Q: A phenylalanine on one of the target's helices stands out in this site, which also takes in a strand and several loops. What is the target, and what is bound to it in the model?

A: It is a bacterial nucleotidyltransferase domain-containing protein, paired with a helical minibinder of 83 residues. Every structure and binding effect here is a computational prediction, with no experimental measurement behind it.

Q: These are the starting sequences, then.

Target: MNFGLTESDLRYIVNTIKSYGEIDKAVIFGSRAKGTFRRGSDIDIAIYGDKVTFDTVTSLHAKLEEEGPLPYFVDIIDFTHLDHEALKDHIHRVGKVIYEQHA

Binder: DRERYYLAVFAGLKANIERYSEEERAFIRFADEVIRARGRINPASARRLRARLAEFKKRLASSTGNGSLAMIYLFLYRILRSV

The predicted pose of the binder on its target:
């Protein structure tokens, strides 16, 4: 399953996330995980890790949306430190794991 | 809807603003300014606001334990990029 992304785009996402030692797991959610995406749909990613910081999120966003080859907007959520129950429940229900450290 | 999640998270930040550091409170106040003005920001103002956002990105780089601030940063980024 590639969530409506090319293999090379998904590989770029996973390899970029993998470069962060503080990220334990990453999940695609939103329309791409639900299969309701359109051709230009954003990429919604939740990341997990006790040591994930503001800089982790904002630098990963820059690498995926600004500096890389992806023709998509990208949203990054720090799941571990999110205090919004409804959004956490949504991500848990629909999310698909794309990266897991030490798996 | 993505915007709905952002606005709900931001409402929570504002409701608890006294729990944040002075620097984080300054960011929340800046975010409130940008969010309230969305749809009405001209290109010259957007350039100044993007510069201020970039400064907050640097000042908050070591913040931990608050995923909501980073989520709001990305919301502001989107608002200002679209201008």
């Amino acid at each position: 399953m590639n969530f409506g992304l090319t293999e090379s785009d998904l590989r770029y996402i996973v390899n970029t996330i993998k470069s962060y030692g503080e990220i334990d797991k990453a999940v695609i959610f939103g329309s791409r995980a639900k299969g309701t995406f359109r051709r230009g749909s954003d990429i919604d990613i939740a990341i997990y890790g006790d040591k994930v910081t503001f800089d982790t999120v904002t630098s990963l966003h820059a690498k995926l949306e600004e500096e890389g080859p992806l023709p998509y907007f990208v949203d990054i959520i720090d799941f571990t430190h999110l205090d919004h129950e409804a959004l956490k429940d949504h991500i848990h229900r629909v999310g698909k794991v794309i990266y897991e450290q030490h798996a | 809807d993505r915007e709905r999640y952002y606005l709900a998270v931001f409402a929570g930040l504002k409701a608890n603003i006294e729990r944040y550091s002075e620097e984080e409170r300054a960011f929340i106040r800046f975010a409130d300014e940008v969010i309230r003005a969305r749809g009405r920001i001209n290109p010259a103002s957007a350039r100044r606001l993007r510069a201020r956002l970039a400064e907050f990105k640097k000042r908050l780089a070591s913040s931990t334990g608050n995923g909501s601030l980073a989520m709001i940063y990305l919301f502001l980024y989107r608002i200002l990029r679209s201008v």

Each mutant is made from the incumbent, the best design so far, and compared with it. What do G65T and L74A do together?

A: Binder Gly65, in a loop, only grazes target His81, while Leu74 on helix 4 rests against target His61 and Ile76. Predicted affinity decreases sharply. Neither new residue keeps a steady contact. Alanine may leave a gap where leucine was, though the loop swap could also be responsible.

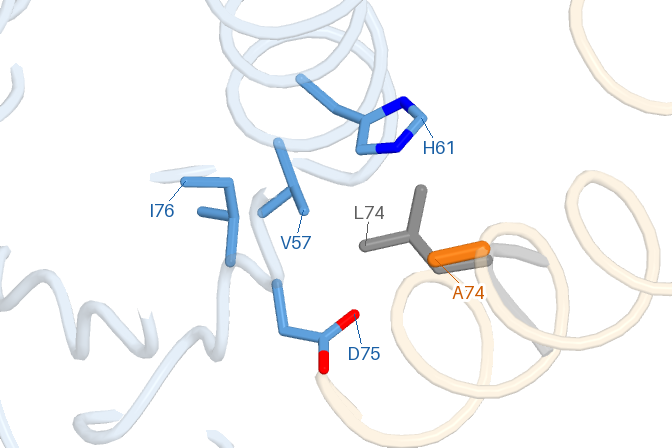
L74A is shown with the old side chain in gray, the new one in orange, and target Val57, His61, Asp75 and Ile76 in blue. These views use one predicted model apiece and draw its polar contacts as dashes; the description keeps to bonds found in a majority of the models.

Q: What about K57L with S63L?

A: Binder Lys57 on helix 3 lies against target Thr58, and loop residue Ser63 shares a backbone hydrogen bond with target Phe54. The pair is predicted to be damaging. Leu57 touches both Phe54 and Thr58, and the backbone bond survives, but binder Ala61 and Tyr77 lose packing, perhaps because the binder settles differently.

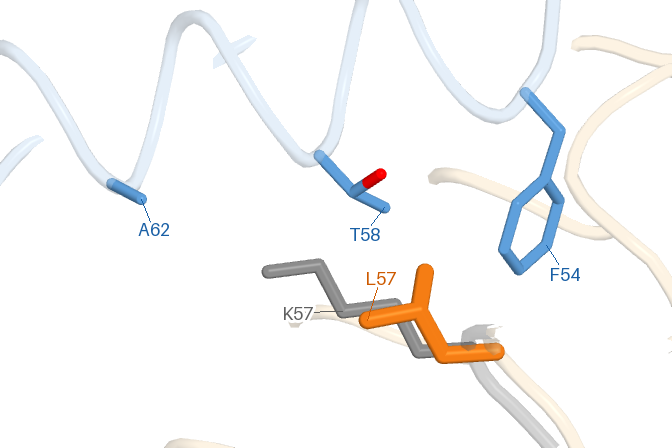
K57L is shown beside target Phe54, Thr58 and Ala62.

Q: And A70L?

A: Binder Ala70 on helix 4 sits against target Phe54 and Val57. There is a large decrease in predicted affinity. Leucine meets the same partners, but binder Leu69 comes off Phe54 and Ala61 off target Asp55. The pocket is probably too tight, so extra bulk pushes the surfaces apart.

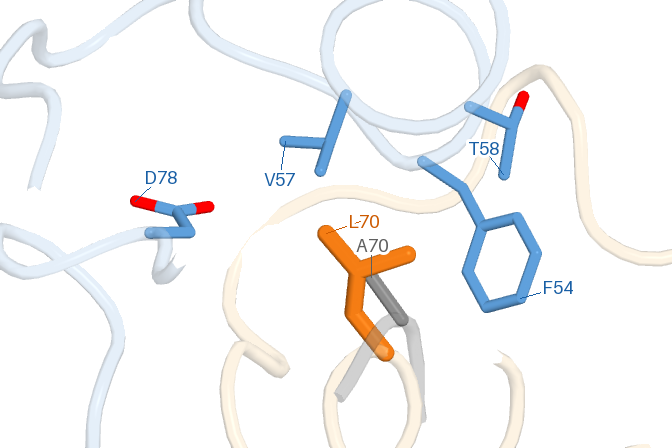
A70L appears with target Phe54, Val57, Thr58 and Asp78.

Q: How do A61V and L74M fare?

A: Binder Ala61 touches target Asp55 and hydrogen-bonds to it through the backbone; Leu74 covers target His61 and Ile76. Predicted affinity hardly moves. Val61 keeps the packing without the bond, and Met74 lies on His61 and target Asp75. Methionine plausibly fills the space much as leucine does.

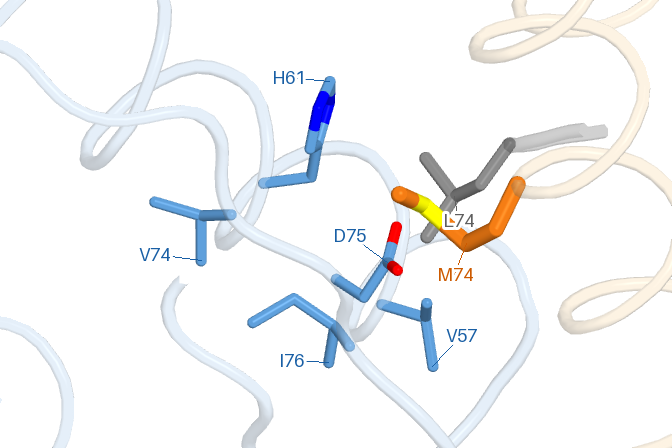
L74M is drawn among target Val57, His61, Val74, Asp75 and Ile76.

Q: What happens with K57R and R81K?

A: Binder Lys57 contacts target Thr58, while Arg81 on helix 4 forms a salt bridge with target Glu65 and leans on Phe73. The swaps are predicted to be tolerated, with no clear gain. Arg57 adds a hydrogen bond to Thr58, and Lys81 retains both partners. Both stay long and positive, which may explain why little changes.

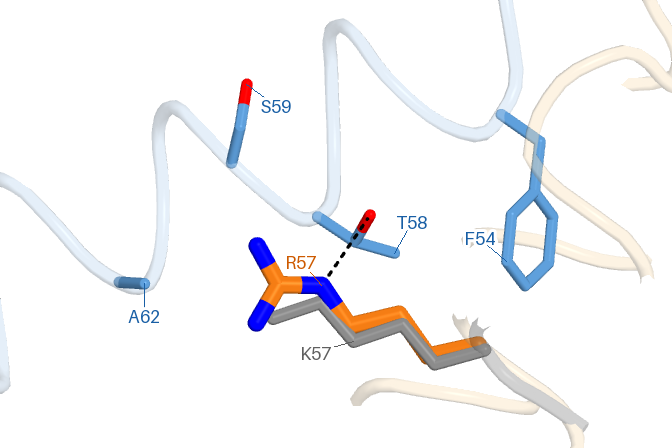
K57R is seen near target Phe54, Thr58, Ser59 and Ala62.

Q: And S68N with Y73F?

A: On the binder's helix 4, Ser68 brushes target His81, Leu82 and Asp83, and Tyr73 lies over target Phe54 and Thr58. Predicted affinity stays level. Asn68 touches Asp83 and hydrogen-bonds to its backbone, while the new ring keeps tyrosine's contacts, suggesting the hydroxyl is dispensable.

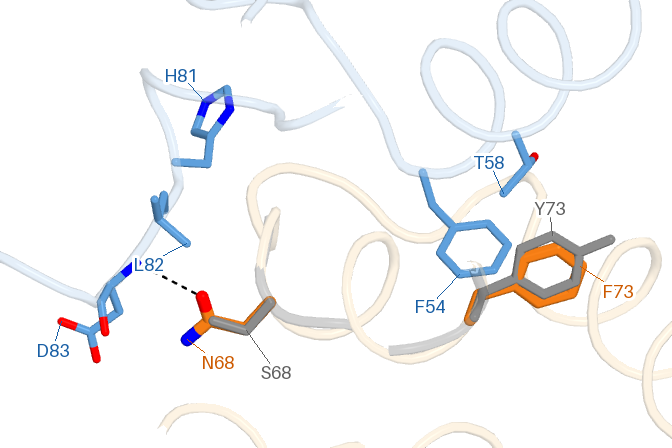
S68N and Y73F are shown with target Phe54, Thr58, His81, Leu82 and Asp83.

Q: What does L69V do?

A: Binder Leu69 is another neighbor of target Phe54. The swap is predicted to be tolerated. Valine still reaches the ring, so a shorter hydrophobic group seems sufficient.

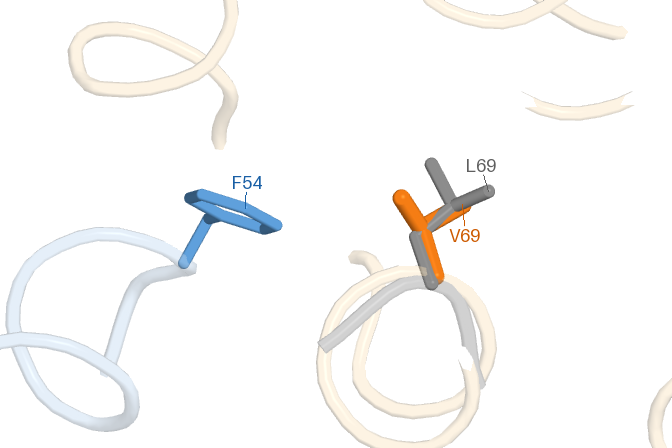
L69V is drawn next to target Phe54.

Q: What about R81K alone?

A: Binder Arg81 pairs with target Glu65 and rests on Phe73. Predicted affinity is essentially unchanged. Lysine does both jobs, presumably because it also carries a positive tip on a hydrocarbon stem.

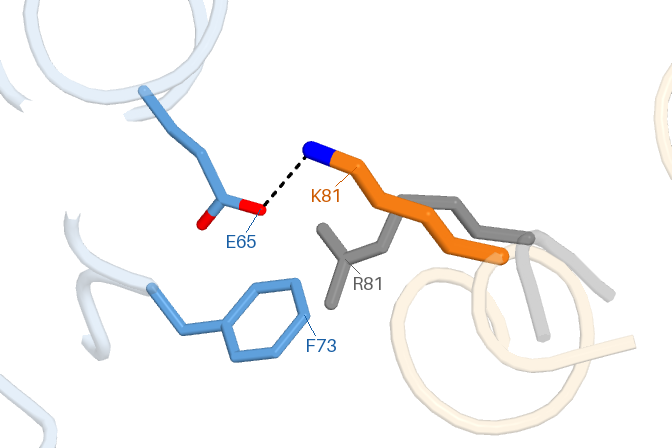
R81K appears with target Glu65 and Phe73.

Q: And M71Q?

A: Binder Met71 on helix 4 nestles against target Ile77 and Leu87. The change is predicted to be neutral. Glutamine keeps Ile77 but leaves Leu87. Binder Gly67 loses its backbone bond to target His81, while Tyr5 picks up target His84, possibly in compensation.

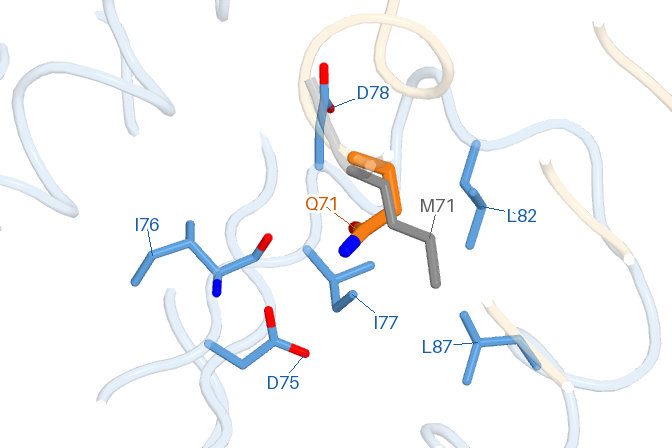
M71Q is shown among target Asp75, Ile76, Ile77, Asp78, Leu82 and Leu87.

Q: How does M71I compare?

A: It replaces the same methionine beside target Ile77 and Leu87, and predicted affinity holds steady. Isoleucine touches only Ile77, and binder Tyr5 again meets target His84. Reaching Leu87 from here appears optional.

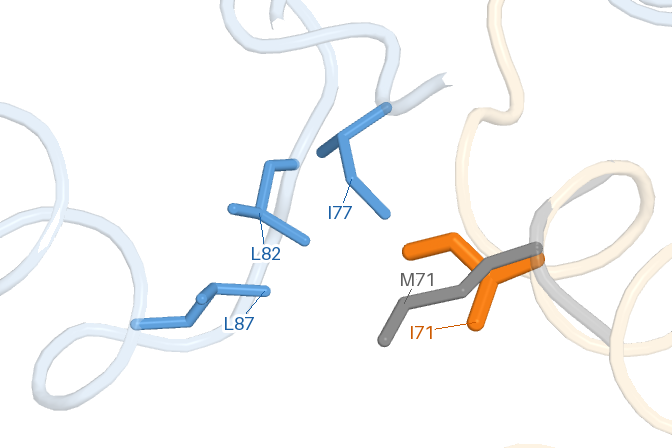
M71I is seen with target Ile77, Leu82 and Leu87.

Q: What does A8E do?

A: Binder Ala8 on helix 1 scarcely reaches target His84. Predicted affinity increases, and this mutant becomes the incumbent. Glutamate lies against His84 and hydrogen-bonds to it, with binder Tyr5 joining in. Its length and its carboxylate probably suit a histidine that alanine leaves largely unused.

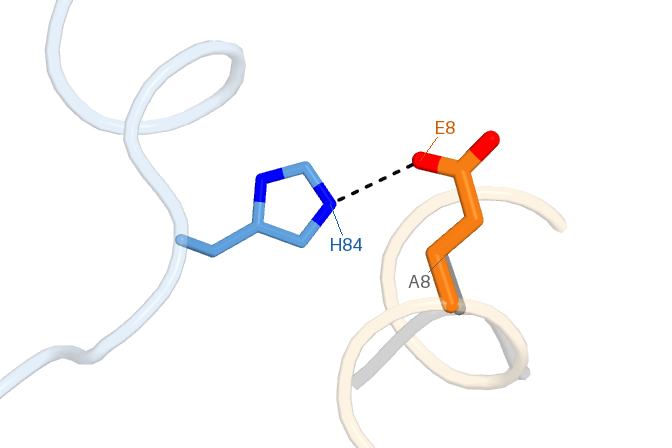
A8E is drawn beside target His84.

Q: What about A70P with M71R?

A: Binder Ala70 touches target Phe54 and Val57, and Met71 touches target Ile77 and Leu87. The pair is predicted to be advantageous and is carried forward along with Glu8. Proline keeps alanine's partners and is compact enough, it seems, to fit near the start of helix 4. Arg71 stays on Ile77, forms a salt bridge with target Asp75 and hydrogen-bonds to the backbone of target Ile76. Either swap, or both, could account for the gain.

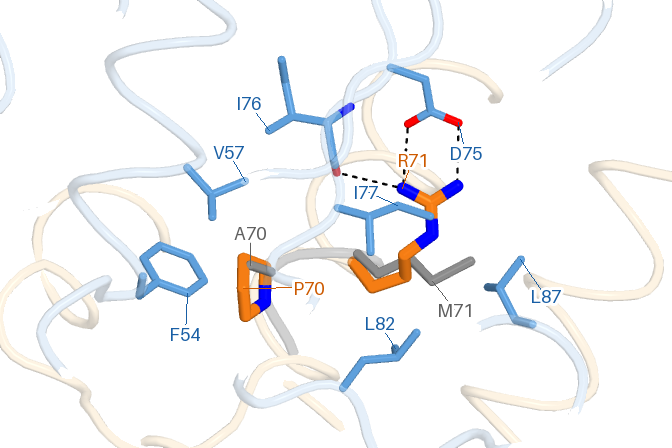
A70P and M71R are shown with target Phe54, Val57, Asp75, Ile76, Ile77, Leu82 and Leu87.

Q: And R71E?

A: Binder Arg71 engages target Asp75, Ile76 and Ile77. Predicted affinity decreases. Glutamate keeps Ile77 and finds the backbone of target Asp78, but the salt bridge goes. Binder Arg2 also leaves target Asp42, and Ser63 loses its bond to target Phe54. A negative charge likely sits poorly on this acidic surface.

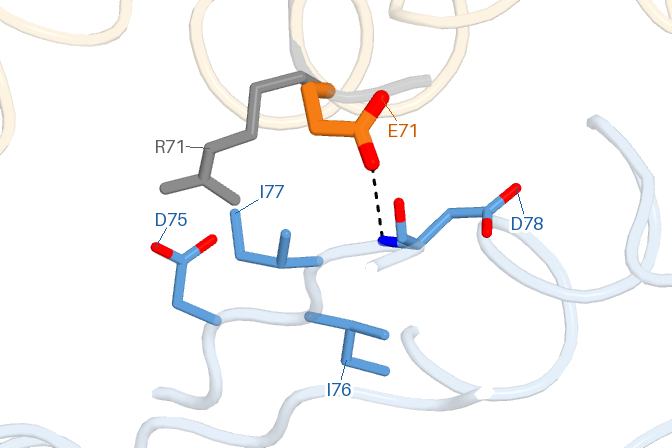
R71E appears with target Asp75, Ile76, Ile77 and Asp78.

Q: How does R81L fare?

A: Binder Arg81 contacts target Glu65 and Phe73. The swap is predicted to be damaging. Leucine keeps Phe73 but cannot pair with Glu65, and binder Arg71 loses its bond to target Ile76. Since lysine is tolerated here, the positive charge seems to matter.

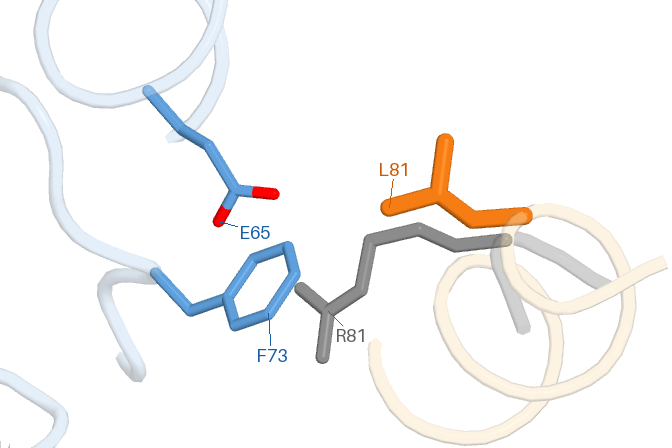
R81L is drawn with target Glu65 and Phe73.

Q: What happens with E8L and R71E together?

A: Binder Glu8 holds target His84, and Arg71 holds target Asp75, Ile76 and Ile77. Predicted affinity decreases steeply. Leu8 finds no steady partner, binder Val9 slips off His84, and Glu71 keeps only Ile77. The drop exceeds that for R71E alone, suggesting that position 8 needs its polar contact as well as length.

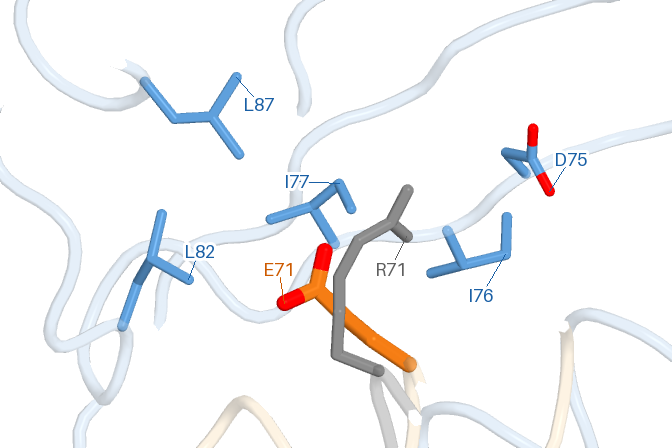
R71E is shown near target Asp75, Ile76, Ile77, Leu82 and Leu87.

Q: And L74E?

A: Binder Leu74 lies on target His61 and Ile76. Glutamate is predicted to be damaging here. It keeps both contacts and hydrogen-bonds to the Ile76 backbone, but binder Arg71 loses its own bond there. The carboxylate also ends up near target Asp75, where repulsion probably outweighs the new bond.

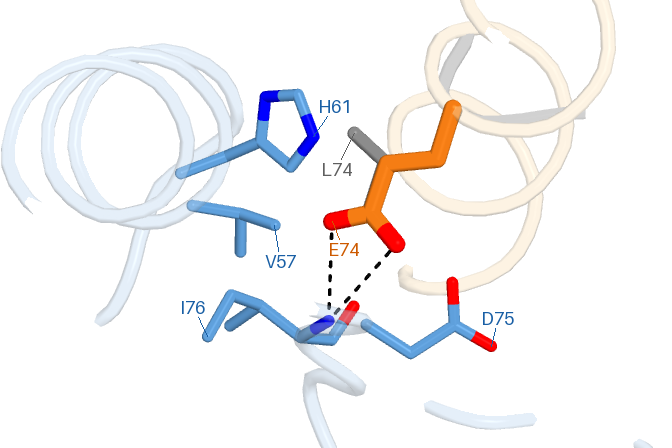
L74E is seen among target Val57, His61, Asp75 and Ile76.

Q: Which design is best overall?

A: The one carrying A8E, A70P and M71R. It has higher predicted affinity than the start, and its interface is modelled with confidence.

Final binder: DRERYYLEVFAGLKANIERYSEEERAFIRFADEVIRARGRINPASARRLRARLAEFKKRLASSTGNGSLPRIYLFLYRILRSV

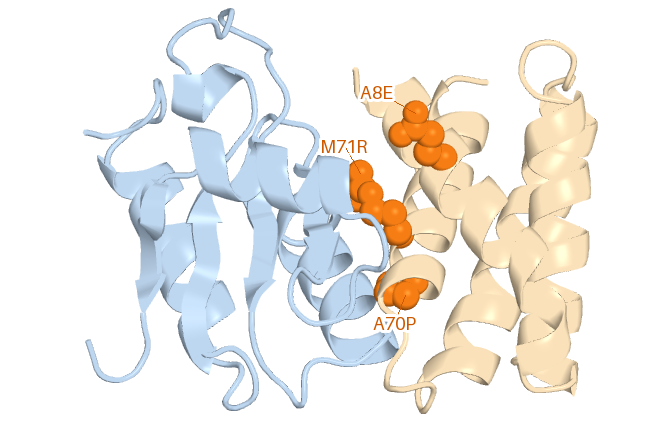
The whole final complex shows the target in pale blue, the binder in pale orange, and side chains that differ from the start as orange spheres.

Q: So what does this target want from a binder?

A: The predictions favor a snug hydrophobic cover for target Phe54, supplied by binder Leu60, Leu69, Pro70 and Tyr73. Position 70 should be compact, like alanine or proline, while 69 accepts valine and 73 appears to accept phenylalanine. Position 74 suits leucine, or probably methionine, against target His61.

Around that core, they favor arginine at binder position 71 facing target Asp75, arginine or lysine at 81 facing Glu65, and glutamate at 8 facing His84. Binder Arg2, Tyr6, Tyr77 and Arg78 also engage acidic target residues, though no swap tests them.

The changes to avoid are leucine at 70, acidic side chains at 71 or 74, and loss of the charge at 81. Leucine at 8 looks unfavorable too, as do G65T with L74A and K57L with S63L, although those are seen only in pairs.